A phenylalanine on one of the target's helices marked this site, with a leucine and a methionine on a neighboring helix and lysines and arginines around them. The target was the 50S ribosomal protein L7ae from Eubacteriales, possibly a single domain of it, and the binder was a helical minibinder of 85 residues. Every structure and outcome here was computed rather than measured, and remains an unverified prediction.

Target sequence: MNNAKWLSMLGLARRAGKLAMGHDLALQSVRDGKAQLVLTARNASPRLVREFETAGQKRAKAPRMRALPCTIDEIHFALGYRAGVLTVEDAGFAARIEELLQQEEKEWS

Starting binder: MSDEELAEEIVENFKGDFEDEGDKELAAKLIRKIAEGAEDFDPKKVAKDPELIKKARKIAKKLKNIDAKILVRAYLERVEKLAAQ

Predicted complex (target, then binder):
């Protein structure tokens, strides 16, 4: 995908080694306190979303969670890995991606 | 926008941040190499080059463009972690 800046920023975060993609790596990222932002695919199951909410709540500082406007297939196309969930492990990237997602939401939703 | 297209946008936007052409050239090279996943800028290789790390730290401090600063700082954090191993 080359239409949204937040998605390209996720791609750069991956290149910088700051993404954990997929259930097992993302959950470990949360449990280790590395996750700064948890991102779920638009079509991620409610059970998956609740699992990460619960894991985050066990942390003294829970990572923020946001639903992406893209599906698992779109994540696969853009990031090279089929994932219903991923975490951003860098505070700078996390804040910037969240800002860009919020800007997109405000346009028409 | 592809990762490479975003990297080129970032490079164009930070050119005014630098007076030193060498610093500007290194900053541009670093961002492009990271975005393309270039092997010669793999964090494991850069972790073994303390002079490059020192120069990259100076670049990270001089960068004003928010996206460039985020990318370079995150990359250096990984490089420095590997260097400490």
């Amino acid at each position: 995908m080359n239409n949204a800046k937040w998605l390209s920023m996720l791609g750069l975060a991956r290149r910088a080694g700051k993404l954990a993609m997929g259930h097992d790596l993302a959950l470990q990222s949360v449990r280790d306190g590395k996750a700064q932002l948890v991102l779920t695919a638009r079509n991620a199951s409610p059970r998956l979303v609740r699992e990460f909410e619960t894991a985050g709540q066990k942390r003294a500082k829970a990572p923020r969670m946001r639903a992406l406007p893209c599906t698992i297939d779109e994540i696969h196309f853009a990031l090279g890995y089929r994932a219903g969930v991923l975490t951003v492990e860098d505070a700078g990237f996390a804040a910037r991606i969240e800002e860009l997602l919020q800007q997109e939401e405000k346009e028409w939703s | 926008m592809s990762d490479e297209e975003l990297a080129e946008e970032i490079v164009e936007n930070f050119k005014g941040d630098f007076e030193d052409e060498g610093d500007k050239e290194l900053a541009a090279k670093l961002i492009r190499k990271i975005a393309e996943g270039a092997e010669d800028f793999d964090p494991k290789k850069v972790a073994k080059d303390p002079e490059l790390i020192k120069k990259a730290r100076k670049i990270a401090k001089k960068l004003k463009n928010i996206d460039a600063k985020i990318l370079v700082r995150a990359y250096l954090e990984r490089v420095e972690k590997l260097a400490a191993q």

The binder began with its first and fifth helices against the target, the fifth lying over target Phe93. Each mutant was made from the working design, meaning the best so far, and compared with it.

## Mutant 1

With p.Met1Tyr and p.Ala74Tyr, binding was expected to fall far below that of the starting design. Binder Met1 had made a backbone hydrogen bond to target Ser8, and binder Ala74 had rested against target Lys18, Asp90 and Phe93. The mutant could not be placed reliably. A tyrosine may have crowded the alanine's space, but neither edit was tested alone, and both were dropped.

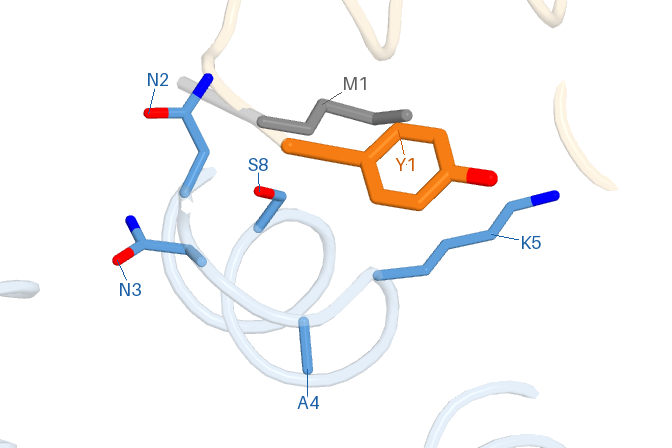
The p.Met1Tyr edit near target Asn3, Lys5 and Ser8, with the old side chain gray, the new one orange and target residues blue. Here and below, any dashes link polar atoms that lie close in one sampled model; the text goes by what most predictions agree on, which may be fewer bonds.

## Mutant 2

Upon p.Met1Ser, the complex was predicted to form more readily. The backbone hydrogen bond to target Ser8 disappeared from this position, and the serine found no lasting contact. Binder Glu9 lost its salt bridge to target Lys5, while binder Lys81 was no longer close to the like-charged target Lys34. That relief may have helped, but the contacts gave no clear explanation. This became the working design.

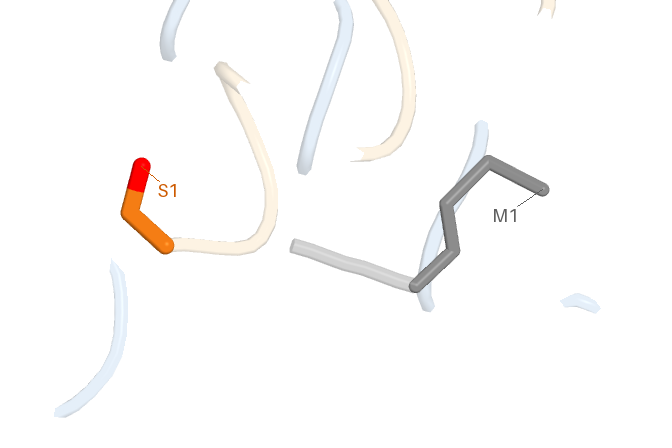
The p.Met1Ser edit, with the old binder laid onto the new pose and no target residue near enough to draw.

## Mutant 3

Taken together, p.Ser2Val and p.Asp67Tyr appeared to disfavor predicted binding strongly. Binder Ser2 had hydrogen-bonded through its backbone to target Ser8. Binder Asp67, in helix 5, had formed salt bridges with target Lys5 and Arg96 and leaned on Met9. No dependable binding arrangement emerged, and this mutant could not separate the two edits. Neither was kept.

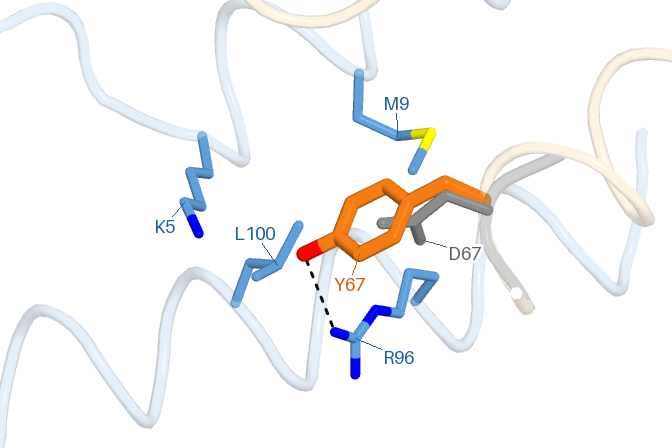
The p.Asp67Tyr edit beside target Lys5, Met9, Arg96 and Leu100.

## Mutant 4

Following p.Asp67Tyr alone, the binder was predicted to hold the target far less tightly. Its placement again became uncertain, so this edit was sufficient without the valine. A neutral tyrosine could not replace a carboxylate paired with target Lys5 and Arg96, which probably explained the loss. Asp67 stayed.

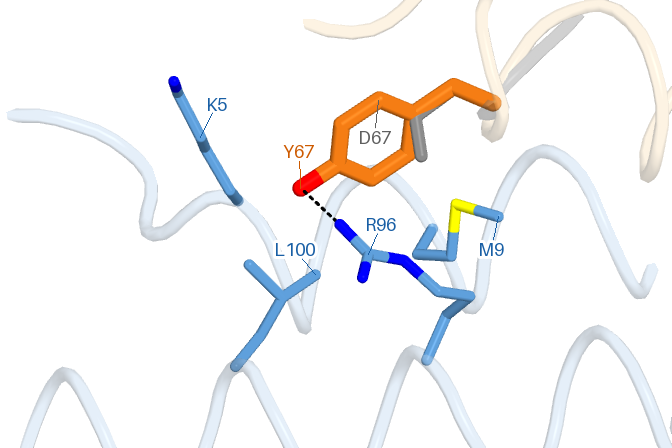
The p.Asp67Tyr edit with target Lys5, Met9, Arg96 and Leu100 around it.

## Mutant 5

Once p.Glu77Trp was introduced, binding was expected to drop sharply. Binder Glu77, in helix 5, had lain against target Lys18 and formed a salt bridge with it, while also sitting near the like-charged target Asp90. With tryptophan, the model found no convincing complex. A bulky ring may have suited this charged spot poorly, and the edit was discarded.

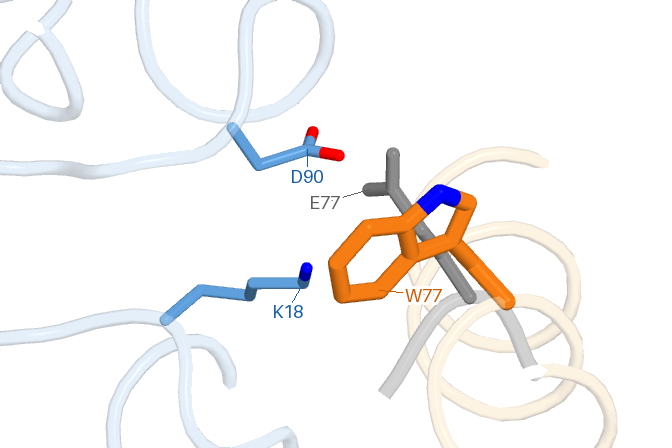
The p.Glu77Trp edit near target Lys18 and Asp90.

## Mutant 6

Upon p.Ile70His, the modelled complex formed much less readily. Binder Ile70, in helix 5, had packed against target Gly92, Phe93 and Arg96, whereas the mutant had no trustworthy position on the target. A flat, polar imidazole was probably a poor substitute for branched hydrocarbon beside the phenylalanine. Ile70 was retained.

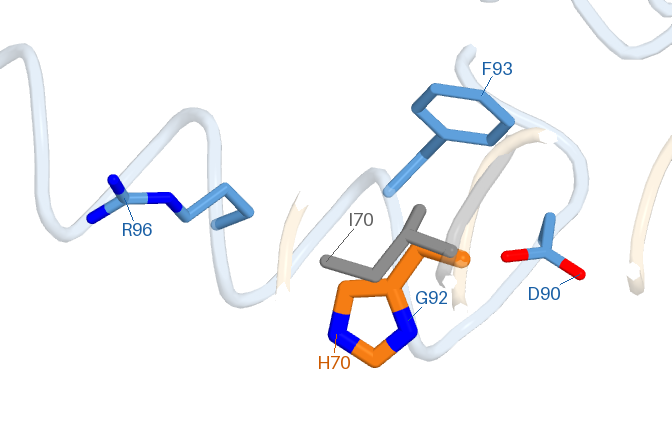
The p.Ile70His edit beside target Gly92, Phe93 and Arg96.

## Mutant 7

Taken on its own, p.Gly37Ser appeared to disfavor binding in the model. Binder Gly37, in a loop, had grazed target Arg15, and the serine made no persistent contact. Binder Ser2 gained a hydrogen bond to target Ser8, but binder Ile34 shifted from target Arg15 to Ala16, and binder Ala74 lost target Lys18 and Asp90. The loop may have needed glycine's flexibility, and the glycine was kept.

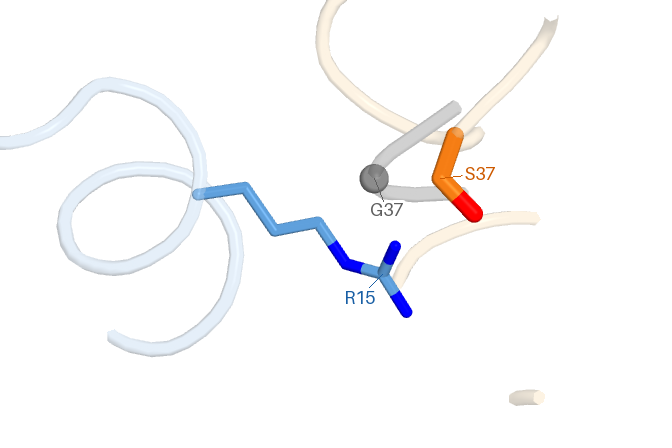
The p.Gly37Ser edit near target Arg15.

## Mutant 8

Following p.Arg78His, the binder was predicted to bind far more tightly. Binder Arg78, in helix 5, had only brushed target Ala16, Gly17 and Lys18, while the histidine settled against Gly17. A compact, mostly neutral ring plausibly fitted the exposed glycine backbone better and removed positive charge near target Lys18. This became the working design.

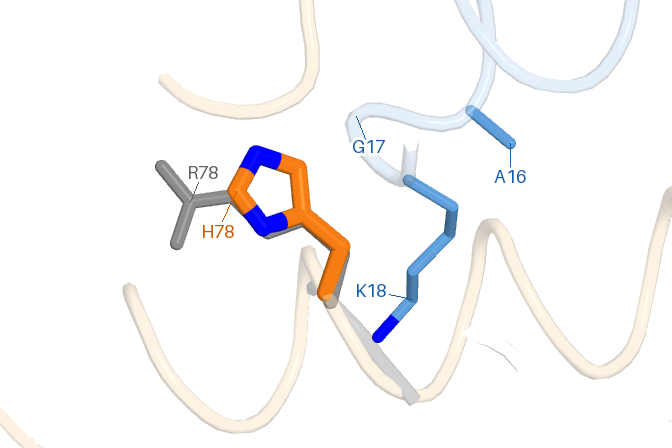
The p.Arg78His edit beside target Ala16, Gly17 and Lys18.

## Mutant 9

With p.Leu6Gln, binding was expected to decrease. Binder Leu6, in helix 1, had packed against target Lys5, Ser8, Met9 and Leu12, and glutamine kept all but Met9. Binder Asp3 gained a salt bridge to target Arg14, but binder Ser2 lost its backbone hydrogen bond to target Ser8. A polar amide likely suited this greasy patch less well, so Leu6 stayed.

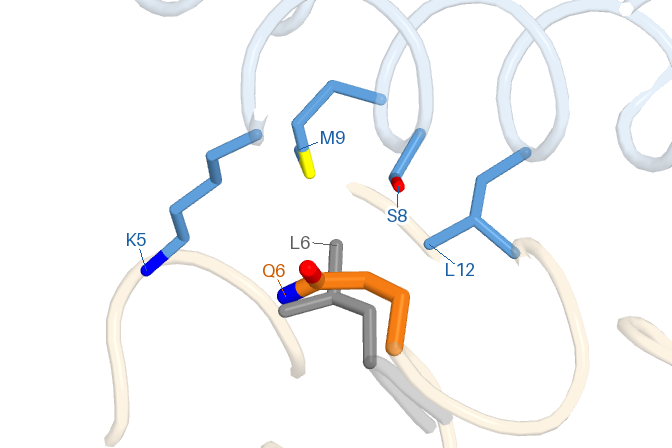
The p.Leu6Gln edit against target Lys5, Ser8, Met9 and Leu12.

## Mutant 10

Upon p.Asp67Leu, the complex was predicted to form far less readily. Leucine might have touched target Met9 but could not form the aspartate's salt bridges to target Lys5 and Arg96, and no reliable complex resulted. Together with the tyrosine, this suggested that the position needed negative charge. The edit was dropped.

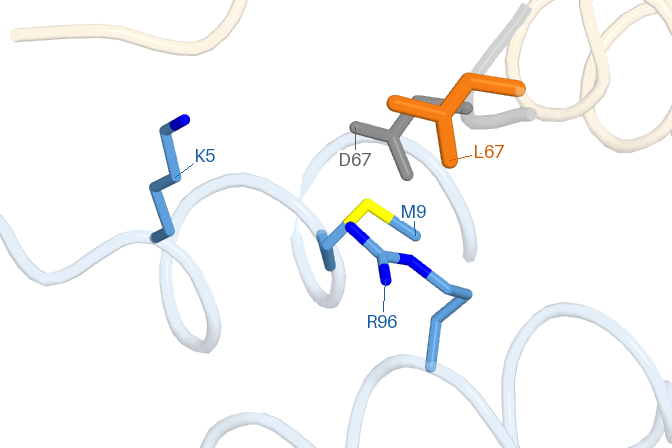
The p.Asp67Leu edit beside target Lys5, Met9 and Arg96.

## Mutant 11

By itself, p.Glu36Arg appeared neutral for predicted binding. Both the old and new side chains, in binder helix 2, only skimmed target Arg15. The charge reversal probably lay too far out to matter, and the working design was unchanged.

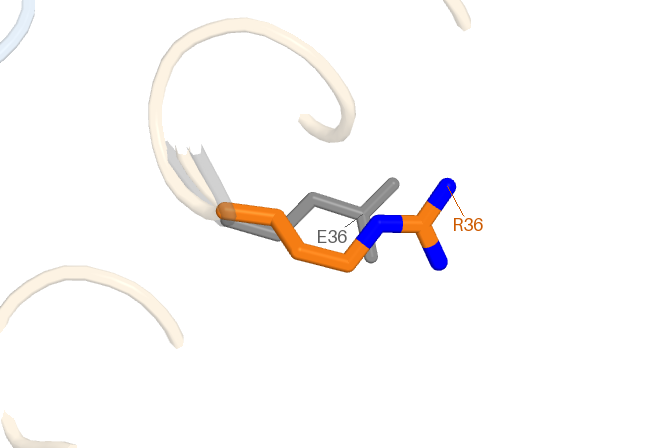
The p.Glu36Arg edit, with no target residue near enough to draw.

## Mutant 12

Following p.Pro43Val, the binder was expected to bind much less tightly. Binder Pro43, in helix 3, had scarcely reached target Arg15, and valine had no consistent contact. Binder Asp3 came to rest on Arg15, binder Ile34 moved from it to target Ala16, and binder Ala74 lost target Lys18 and Asp90. The rigid proline may have supported the binder's shape, and it was kept.

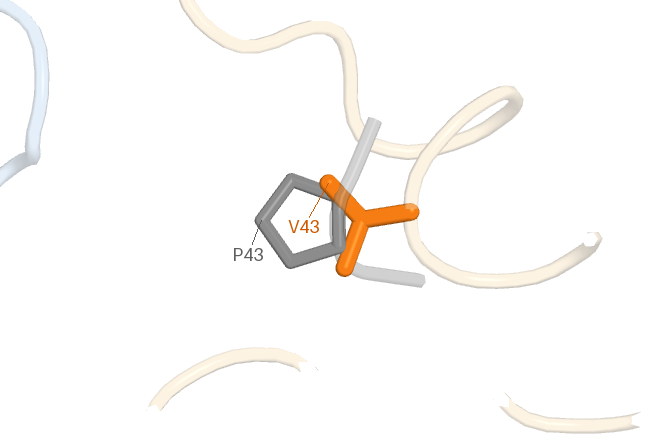
The p.Pro43Val edit, with the old binder laid onto the new pose and no target residue near enough to draw.

## Mutant 13

Once p.Asp3Gln and p.Gly37Trp were introduced, binding was expected to decrease greatly. Binder Asp3, in helix 1, had packed on target Gly11 and Leu12 and formed a salt bridge with Arg15. Glutamine kept the packing but exchanged the bridge for a hydrogen bond to the backbone of target Ala78. Tryptophan lay against target Arg14 and Arg15, where glycine had only grazed Arg15. The lost charge, the lost glycine or both could have been responsible, and neither edit was kept.

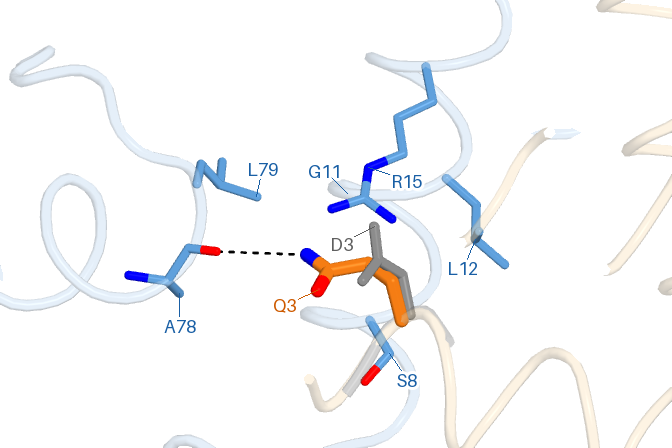
The p.Asp3Gln edit near target Gly11, Leu12, Arg15 and Ala78.

## Mutant 14

Upon p.Ser2Asn, the modelled complex formed about as readily. Asparagine kept the backbone hydrogen bond to target Ser8 and replaced the serine's other hydrogen bond to it with simple packing. The backbone probably mattered more than the side chain here, and binder Ser2 remained.

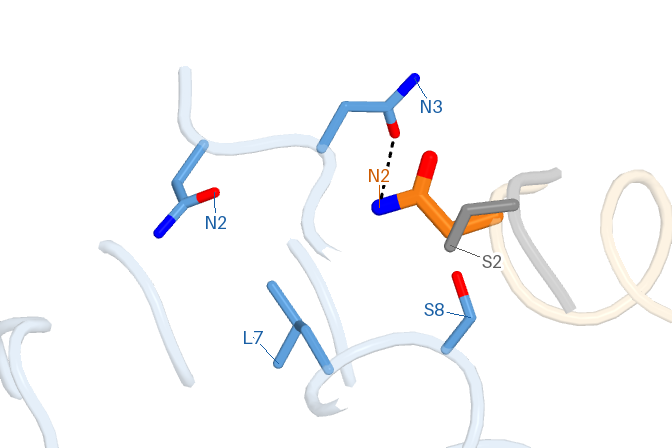
The p.Ser2Asn edit near target Asn3, Leu7 and Ser8.

## Mutant 15

As a pair, p.Asp67Trp and p.Ile70Phe appeared to disfavor computed binding heavily. Aromatic rings replaced the aspartate paired with target Lys5 and Arg96 and the isoleucine over target Phe93, and the binder could no longer be positioned with confidence. Losing Asp67 had been enough before, so the effect of Phe70 remained unknown. Both edits were discarded.

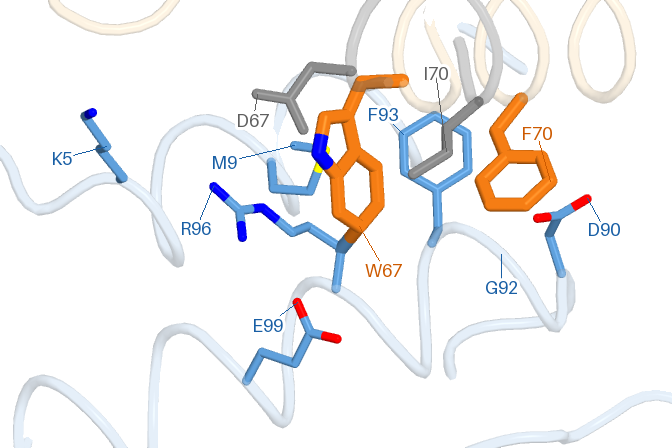
The p.Asp67Trp and p.Ile70Phe edits near target Lys5, Met9, Phe93 and Arg96.

## Mutant 16

Following p.Ile34Met and p.Tyr75Ser, the binder was predicted to bind far less tightly. Binder Ile34, in helix 2, had packed against target Arg15, and binder Tyr75, in helix 5, against target Ala16. Methionine made only glancing contact with target Leu12, Arg15 and Ala16, and serine hardly reached Ala16. Binder Ala74 also lost target Asp90, and binder Lys81 left the vicinity of target Lys18. Looser packing was a likely cause, though neither edit was isolated. Both were dropped.

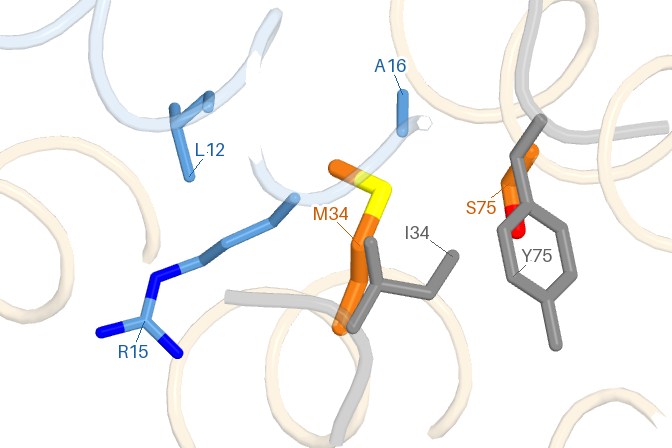
The p.Ile34Met and p.Tyr75Ser edits beside target Leu12, Arg15 and Ala16.

## Mutant 17

With p.Glu36Ala and p.Glu77Asp, binding was expected to increase. Binder Ala36 skimmed target Arg15 as glutamate had. Binder Asp77 gave up the packing and salt bridge with target Lys18 and stayed near target Asp90, so that bridge was evidently dispensable. Binder Lys81 traded one like-charged target neighbor, Lys18, for another, Lys34. These contacts did not explain the gain, and neither edit could be credited alone. Both entered the working design.

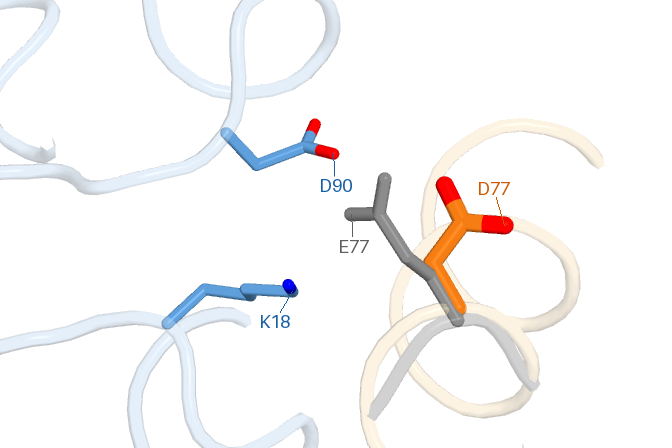
The p.Glu77Asp edit near target Lys18 and Asp90.

## The final design and what the target favored

The best design carried p.Met1Ser, p.Glu36Ala, p.Glu77Asp and p.Arg78His. Its interface was modelled with confidence, and it was predicted to bind far better than the starting design.

Final binder: SSDEELAEEIVENFKGDFEDEGDKELAAKLIRKIAAGAEDFDPKKVAKDPELIKKARKIAKKLKNIDAKILVRAYLDHVEKLAAQ

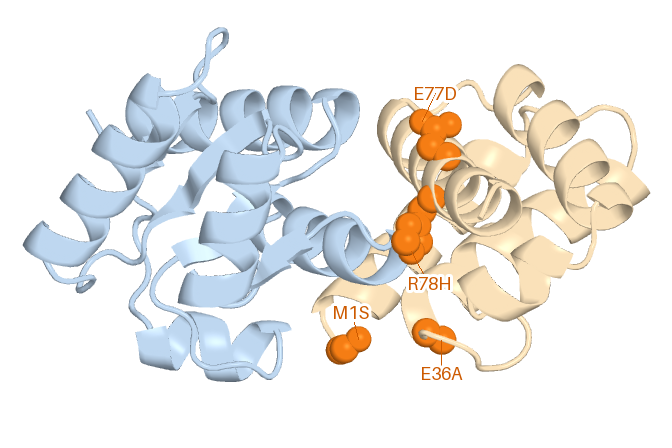
The whole final complex, with the target pale blue, the binder pale orange and side chains that differ from the start as orange spheres.

The predictions favored a nonpolar center edged with matched charges. Binder Leu6 covered target Met9 and Leu12, while binder Ile70, Leu71 and Ala74 gathered around target Phe93, with Ile34 and Tyr75 packing on target Arg15 and Ala16. The clearest charge preference was for binder Asp67 between target Lys5 and Arg96. Binder Asp3 paired with target Arg15 and binder Arg73 with target Asp90, although neither was tested alone. Binder Ser2 and Ala35 supplied backbone hydrogen bonds to target Ser8 and Arg15.

Over target Gly17, the predictions strongly preferred histidine to arginine at binder position 78. They also favored serine over methionine at position 1, and keeping binder Gly37 and Pro43, probably for shape. Positions 2 and 36 tolerated the changes tried. They argued against polar replacements for binder Leu6 or Ile70, an uncharged hydrophobic residue at position 67, and a bulky ring at position 77.